Client: Which surface of the target, a bacterial SUKH-4 immunity protein, does this antibody Fv cover?

Consultant: A patch of glycine-rich loops and neighbouring helices, with several acidic side chains. Every structure and outcome here is computed, with no binding measured.

Client: The target sequence is: MGTSIELRGYTAEQTLSYARSWFDESAPDAAARLWPFAQTGGEGSMAALWRDGRGQVRIVHLGSGSGSMMTCVLADDAVDFLRLLAIGYREICWNEEFSAPPEPWDADHEIVNAPYRDWLHRTFGVTAPATGLEIVAEPAEMGDEDTTDPFCRWVDNKEV

The starting Fv is: VH: EVQLVESGGGLVQPGGSLRLSCATSGYSISKQNMHWMRQAPGKGLEWVAGIWTVISRSSYADSVKGRFTISVDKSKNTLYLQMNSLRAEDTAVYYCARSLQFEKGYDTVEDGVWGQGTLVTVSS VL: DIQMTQSPSSLSASVGDRVTITCRASQDINKLLNWYQQKPGKAPKLLIYYASSLQSGVPSRFSGSGSGTDYTLTISSLQPEDFATYYCQQTWIFRLTFGAGTKVEIK

Structure prediction before any mutation:
Amino acid sequence: MGTSIELRGYTAEQTLSYARSWFDESAPDAAARLWPFAQTGGEGSMAALWRDGRGQVRIVHLGSGSGSMMTCVLADDAVDFLRLLAIGYREICWNEEFSAPPEPWDADHEIVNAPYRDWLHRTFGVTAPATGLEIVAEPAEMGDEDTTDPFCRWVDNKEV
Amino acid sequence: EVQLVESGGGLVQPGGSLRLSCATSGYSISKQNMHWMRQAPGKGLEWVAGIWTVISRSSYADSVKGRFTISVDKSKNTLYLQMNSLRAEDTAVYYCARSLQFEKGYDTVEDGVWGQGTLVTVSS
Amino acid sequence: DIQMTQSPSSLSASVGDRVTITCRASQDINKLLNWYQQKPGKAPKLLIYYASSLQSGVPSRFSGSGSGTDYTLTISSLQPEDFATYYCQQTWIFRLTFGAGTKVEIK
Repeated sequence: MGTSIELRGYTAEQTLSYARSWFDESAPDAAARLWPFAQTGGEGSMAALWRDGRGQVRIVHLGSGSGSMMTCVLADDAVDFLRLLAIGYREICWNEEFSAPPEPWDADHEIVNAPYRDWLHRTFGVTAPATGLEIVAEPAEMGDEDTTDPFCRWVDNKEV
Repeated sequence: EVQLVESGGGLVQPGGSLRLSCATSGYSISKQNMHWMRQAPGKGLEWVAGIWTVISRSSYADSVKGRFTISVDKSKNTLYLQMNSLRAEDTAVYYCARSLQFEKGYDTVEDGVWGQGTLVTVSS
Repeated sequence: DIQMTQSPSSLSASVGDRVTITCRASQDINKLLNWYQQKPGKAPKLLIYYASSLQSGVPSRFSGSGSGTDYTLTISSLQPEDFATYYCQQTWIFRLTFGAGTKVEIK
């Protein structure tokens, strides 16, 4: 039943509706810093653009809370996010999978993304690493008080 | 074995207050999103309030905002709903429920049941 | 809030009939939709989660399908214990919402 990573053409209202569900009414400006753009897993987790307090835009993970609790920076820019996708994980919402290369979900299926990896190399001069931890520096979970991940800390503290 | 048991319902006059409790056992509430739902007699299901227990962030239906407060006592493994300024339209069976918890592979770790509910009657 | 439009509001059927209930969301909910069964005086019981996944212990005559905004619950051969009210629920955003319900009655 698991689902692949899906880019979604959300309207502004749909993105705001999802982002607002993450924050209570005391922090309405926090939702305006997020722009969800892709489903990362079937349990409802999303990747989003995040404008941090310095005005930089990074790609972050919004764990659904109903499966993945992962709340972290996924990539500092779009190229690293494309590298993360090129590794070949079936879903990118499970932080514990990032310590190892992806495994086939079905024993009869191999991960076949060579054209994508080739395009990535030709276009940007980069390659996909073997594991997600080479891109996702700290795949923190919501409520982790010990993390240094800037997005997880921002969500917990509601700082802008 | 996971159980959710609501208590604290009863008869109350308009403008009064009640506090509902949802005792959970067999599992830690501290990392679960928790919700209160209600069902007025002969009517459908309605979401009332929810809480992200990890960060103690709550949200409310417009019909109860400002009057109801959801909270968690993690040490007692108990969810609460403080209901103030009660109105006749708040008359319902109130249920507590946990969000379904998915693992990779999409098996649930919950048995998918709500509590049995507690009746609140607000008589005018 | 996401509005869930459920139809029909009620239906009459005989044991053995195939029953179909539909639910439409006011926006794409990414298959994050549950189906519940409720009998009088009882709490709702989860049947289907993630649009099409069968909860443990639920008979295989129940199935769910759909994506985007349109979802369907099907009972392939109605049994006497299936006469109940059925609700859809979106879980895509934290402010959960339910369909108005479908009462399935004996013809």

Consultant: Numbering is sequential along each chain. H: and L: mark the binder's heavy and light chains; unprefixed residues are the target's.

Client: What about H:Tyr106Gly in CDR-H3? The tyrosine touches Gly2 and hydrogen-bonds to Glu91 and the backbone of Gly42 and Glu43.

Consultant: The modelled interface holds level, so the start remains the incumbent. Glycine makes no lasting contact, and the contacts do not explain why that costs so little.

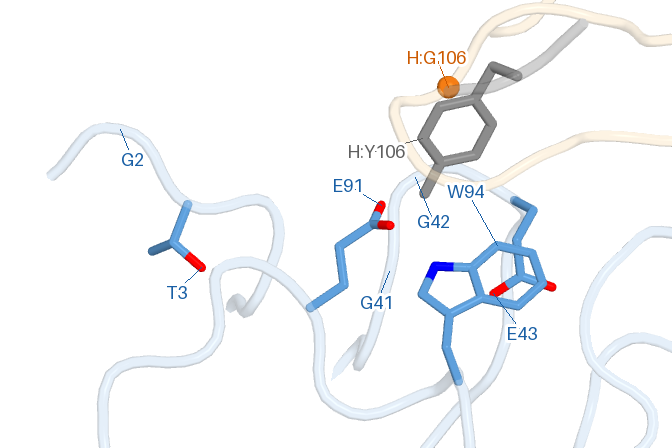
H:Tyr106Gly near Gly42, Glu43 and Glu91, with the old side chain gray, the new residue orange and the target blue. Dashes in these pictures mark polar contacts in a single prediction; the discussion ignores those that don't recur across predictions.

Client: And that swap together with L:Gln55Glu, at a CDR-L2 position clear of the target?

Consultant: Again the modelled interface is essentially unchanged. Neither new residue engages the target, and neither is kept.

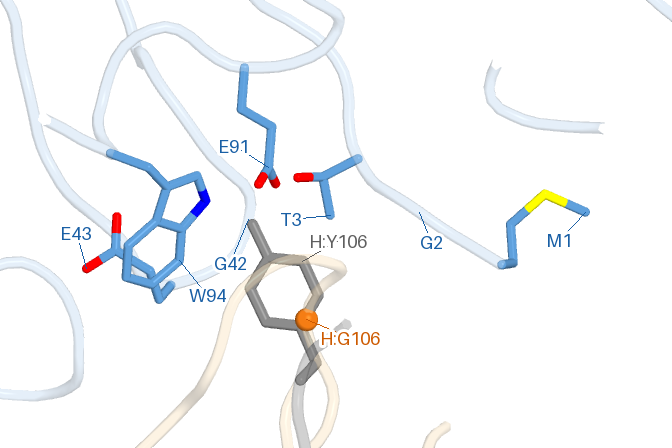
H:Tyr106Gly beside Thr3, Glu43 and Glu91.

Client: How does H:Phe102Arg fare? This CDR-H3 ring rests against Glu43 and Ser66, with a backbone-to-backbone hydrogen bond to Ser66.

Consultant: The modelled interface deteriorates. Arginine keeps that bond and adds a salt bridge to Glu91, but loses the packing on Ser66. A flat ring probably fits this loop better than a flexible, charged chain.

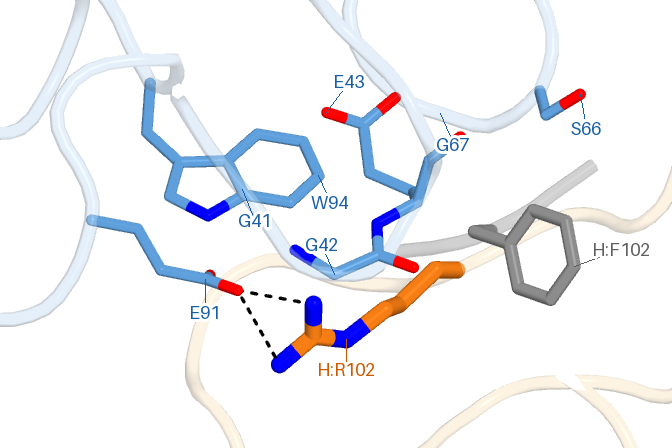
H:Phe102Arg among Glu43, Ser66 and Glu91.

Client: Suppose H:Gln101Tyr comes with L:Trp92Phe. The CDR-H3 glutamine hydrogen-bonds to the Gly67 backbone, and the CDR-L3 tryptophan touches Gln14 and Tyr18.

Consultant: This variant improves the modelled interface and becomes the incumbent. Tyrosine retains the bond and also lies against Ser66 and Gly67, while phenylalanine keeps Tyr18 but leaves Gln14. Glycine-rich loops expose backbone that a ring can cover, which may help, though neither swap can be credited alone.

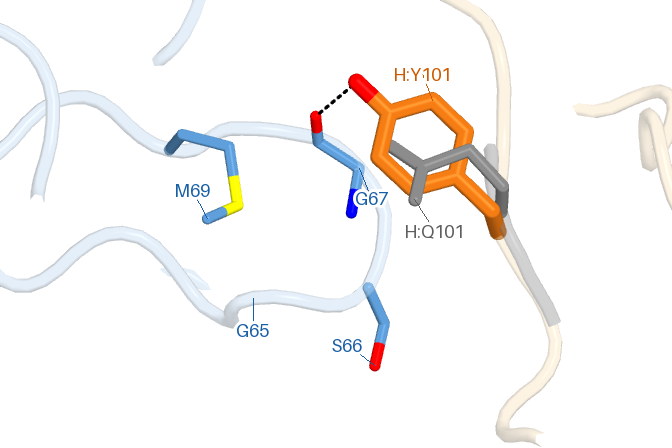
H:Gln101Tyr beside Ser66 and Gly67.

Client: What does H:Tyr106Gly do on this incumbent, where the tyrosine still holds Gly42, Glu43 and Glu91?

Consultant: Here the modelled interface deteriorates. Those contacts vanish, along with the backbone bonds from H:Tyr101 to Gly67 and H:Arg57 to Val155. The tyrosine's value apparently depends on the surrounding design.

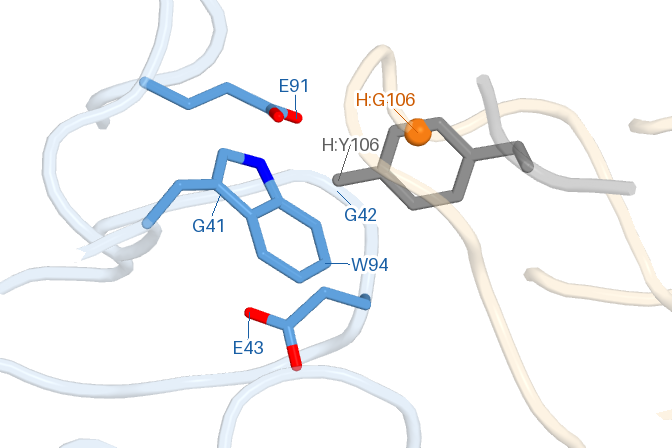
H:Tyr106Gly facing Gly42, Glu43 and Glu91.

Client: And L:Leu32Ser, where the CDR-L1 leucine leans on Glu43?

Consultant: The modelled interface deteriorates with this swap. Serine makes no steady contact, probably because it is too short to cover the glutamate's hydrocarbon portion.

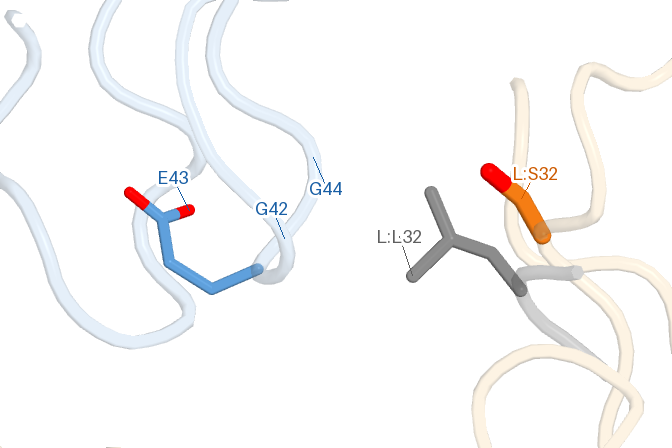
L:Leu32Ser near Glu43 and Gly44.

Client: What about H:Trp52Arg in CDR-H2? Tryptophan bonds to the Ser21 backbone and touches Ser64, Gly65 and Met142.

Consultant: It improves the modelled interface and is carried forward. Arginine lies against Trp22 and hydrogen-bonds to the Ser64 backbone, and H:Arg57 also gains contact with Trp22. A long hydrogen-bond donor plausibly suits a site offering both an aromatic ring and exposed backbone.

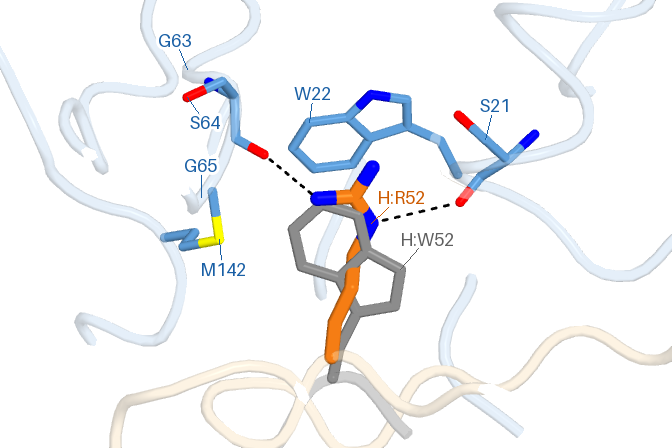
H:Trp52Arg among Trp22, Ser64 and Met142.

Client: Take H:Tyr106Gly with H:Asp107Glu. The tyrosine has the same partners, while its neighbour has no steady ones.

Consultant: Against the incumbent, the modelled interface deteriorates. Neither replacement engages the target, and L:Leu32 loses Glu43. The missing tyrosine is a likely cause, but the glutamate's share is unresolved.

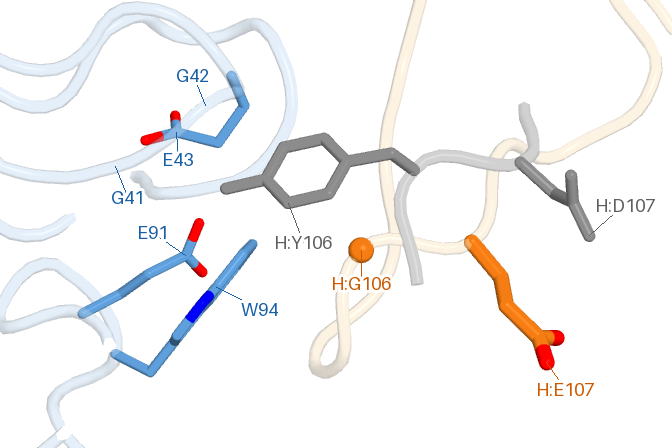
H:Tyr106Gly and H:Asp107Glu near Glu43 and Glu91.

Client: How about H:Ser56Gln? This CDR-H2 serine only grazes Glu159.

Consultant: The modelled interface stays much the same, and the incumbent stands. Glutamine finds no lasting partner, suggesting a peripheral position.

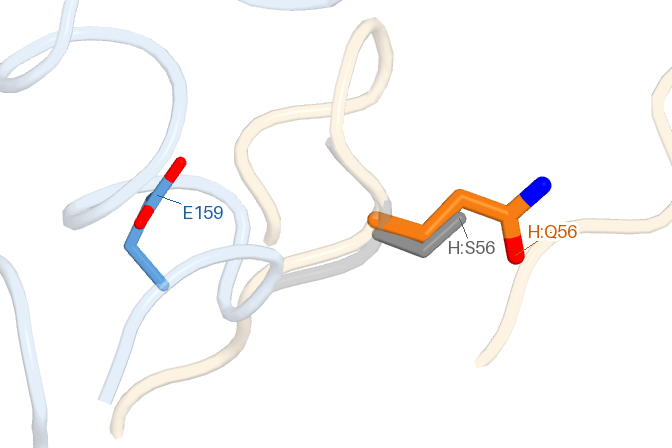
H:Ser56Gln near Glu159.

Client: And H:Lys104Pro? The CDR-H3 lysine lies along Trp94 and forms a salt bridge with Glu97.

Consultant: The modelled interface deteriorates sharply. Proline still touches Trp94, but the salt bridge goes, as does the bond from H:Arg52 to Ser64. Losing the charge probably matters, and proline's constrained backbone may also distort the loop.

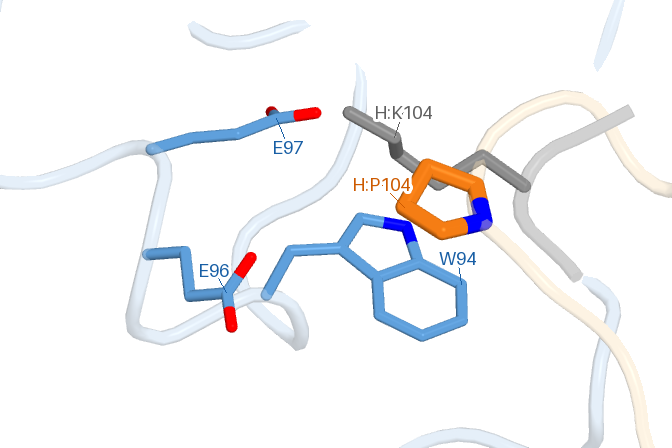
H:Lys104Pro beside Trp94 and Glu97.

Client: What happens with L:Asp28Tyr, where the CDR-L1 aspartate makes a salt bridge to Arg8?

Consultant: There is little change in the modelled interface, so aspartate stays. Tyrosine rests against Arg8 and hydrogen-bonds to Glu6, perhaps offsetting the lost charge pair.

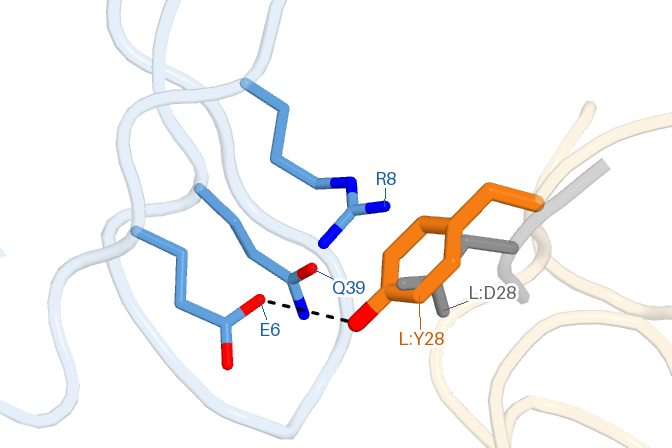
L:Asp28Tyr near Glu6 and Arg8.

Client: Consider H:Tyr106Asp, replacing the ring that contacts Gly42, Glu43 and Glu91.

Consultant: The modelled interface deteriorates greatly. Aspartate holds no steady contact, and H:Arg52 and H:Tyr101 lose their bonds to target backbone. Beyond removing the ring, it puts negative charge where glutamates would likely repel it, which could explain why it fares worse than glycine.

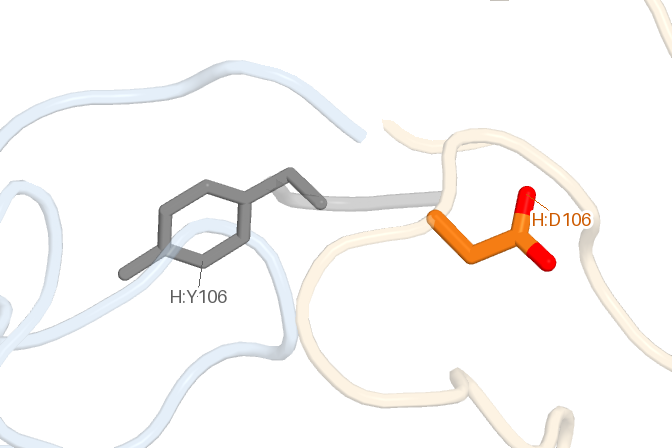
H:Tyr106Asp, with the old binder laid onto the new pose and no target residue close enough to draw.

Client: What of L:Leu32Val with L:Phe94Lys? The leucine contacts Glu43, and the CDR-L3 phenylalanine just brushes Ser21.

Consultant: This pair makes the modelled interface deteriorate severely. The prediction cannot place the binder reliably, so new contacts cannot be read and neither swap can be singled out.

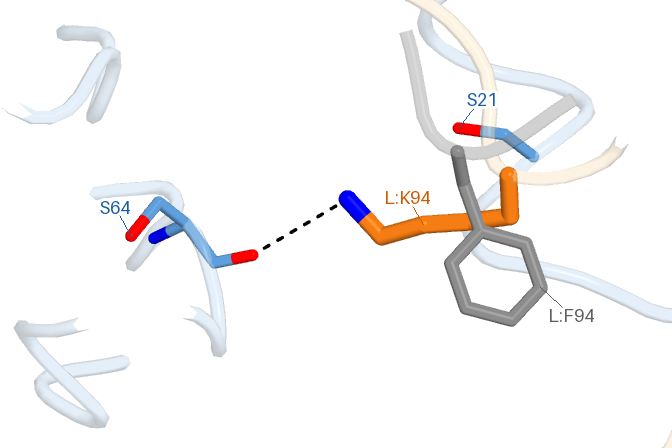
L:Phe94Lys with Ser21 and Ser64.

Client: And L:Asn30Gly? This CDR-L1 asparagine touches Gln39 and hydrogen-bonds to the Gly42 backbone.

Consultant: The modelled interface improves, giving a new incumbent. Glycine only skims Arg8 and Gln39, but L:Phe92 gains packing against Tyr10 and Tyr18. Removing the side chain may let the light chain settle more comfortably.

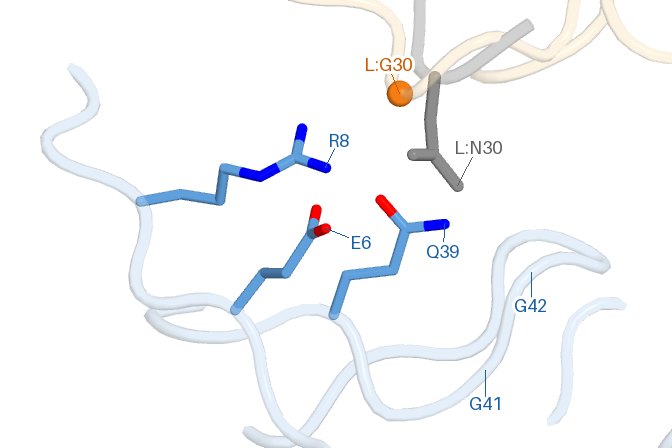
L:Asn30Gly near Arg8, Gln39 and Gly42.

Client: How does H:Arg57Lys fare? The CDR-H2 arginine bonds to the backbone of Trp22 and Val155, and touches Trp22, Phe23 and the similarly charged Lys158.

Consultant: With lysine the modelled interface improves, and the swap is kept. Only the Val155 bond remains, and the close approach to Lys158 ends. H:Ser59 and H:Asp62 now engage Arg20, H:Lys65 moves its salt bridge from Glu25 to Asp24, and L:Phe92 leaves Tyr10 and Tyr18. Reduced repulsion and the new pairings may outweigh the lost packing.

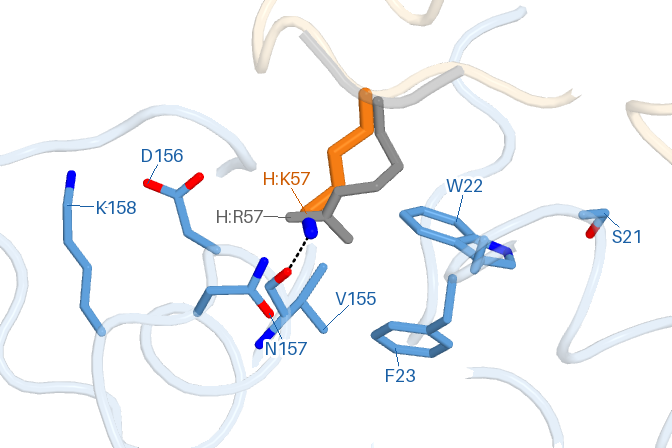
H:Arg57Lys near Trp22, Val155 and Lys158.

Client: Which design is best overall?

Consultant: The one combining H:Trp52Arg, H:Arg57Lys, H:Gln101Tyr, L:Asn30Gly and L:Trp92Phe. Its modelled interface improves greatly over the start and is confidently predicted.

Its sequence is: VH: EVQLVESGGGLVQPGGSLRLSCATSGYSISKQNMHWMRQAPGKGLEWVAGIRTVISKSSYADSVKGRFTISVDKSKNTLYLQMNSLRAEDTAVYYCARSLYFEKGYDTVEDGVWGQGTLVTVSS VL: DIQMTQSPSSLSASVGDRVTITCRASQDIGKLLNWYQQKPGKAPKLLIYYASSLQSGVPSRFSGSGSGTDYTLTISSLQPEDFATYYCQQTFIFRLTFGAGTKVEIK

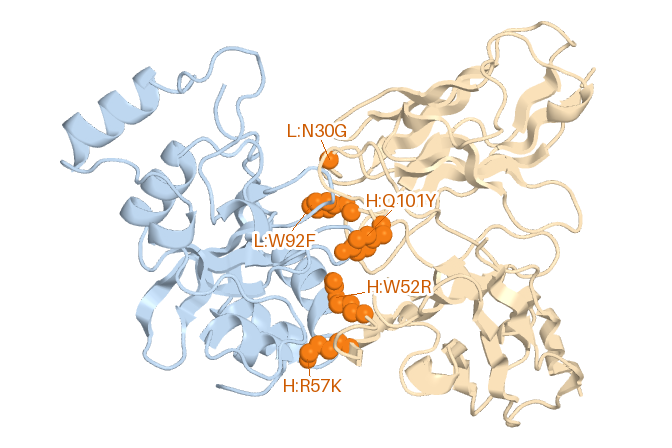
The final complex, with the target pale blue, the binder pale orange and the changed side chains as orange spheres.

Client: So what does this target want from a binder?

Consultant: The predictions favor aromatic CDR-H3 residues against the glycine-rich loops: H:Phe102 at Glu43 and Ser66, H:Tyr106 at Gly42, Glu43 and Glu91 once the other swaps are present, and H:Tyr101 along Gly65 to Gly67. That tyrosine comes paired with L:Phe92, which ends up against Gln39, Gly44 and Met46.

They also favor long, positive side chains at particular sites: H:Lys104 for Trp94 and Glu97, H:Arg52 for Trp22 and Ser64, and H:Lys57 for the Val155 backbone. The light chain does best with leucine's reach at L:32 and glycine at L:30, while L:28 and H:56 tolerate the alternatives tried.

They argue against aspartate or glycine at H:106, proline at H:104, serine at L:32, and L:Leu32Val combined with L:Phe94Lys. Arginine at H:102 is also disfavored, so an extra salt bridge does not necessarily repay lost packing.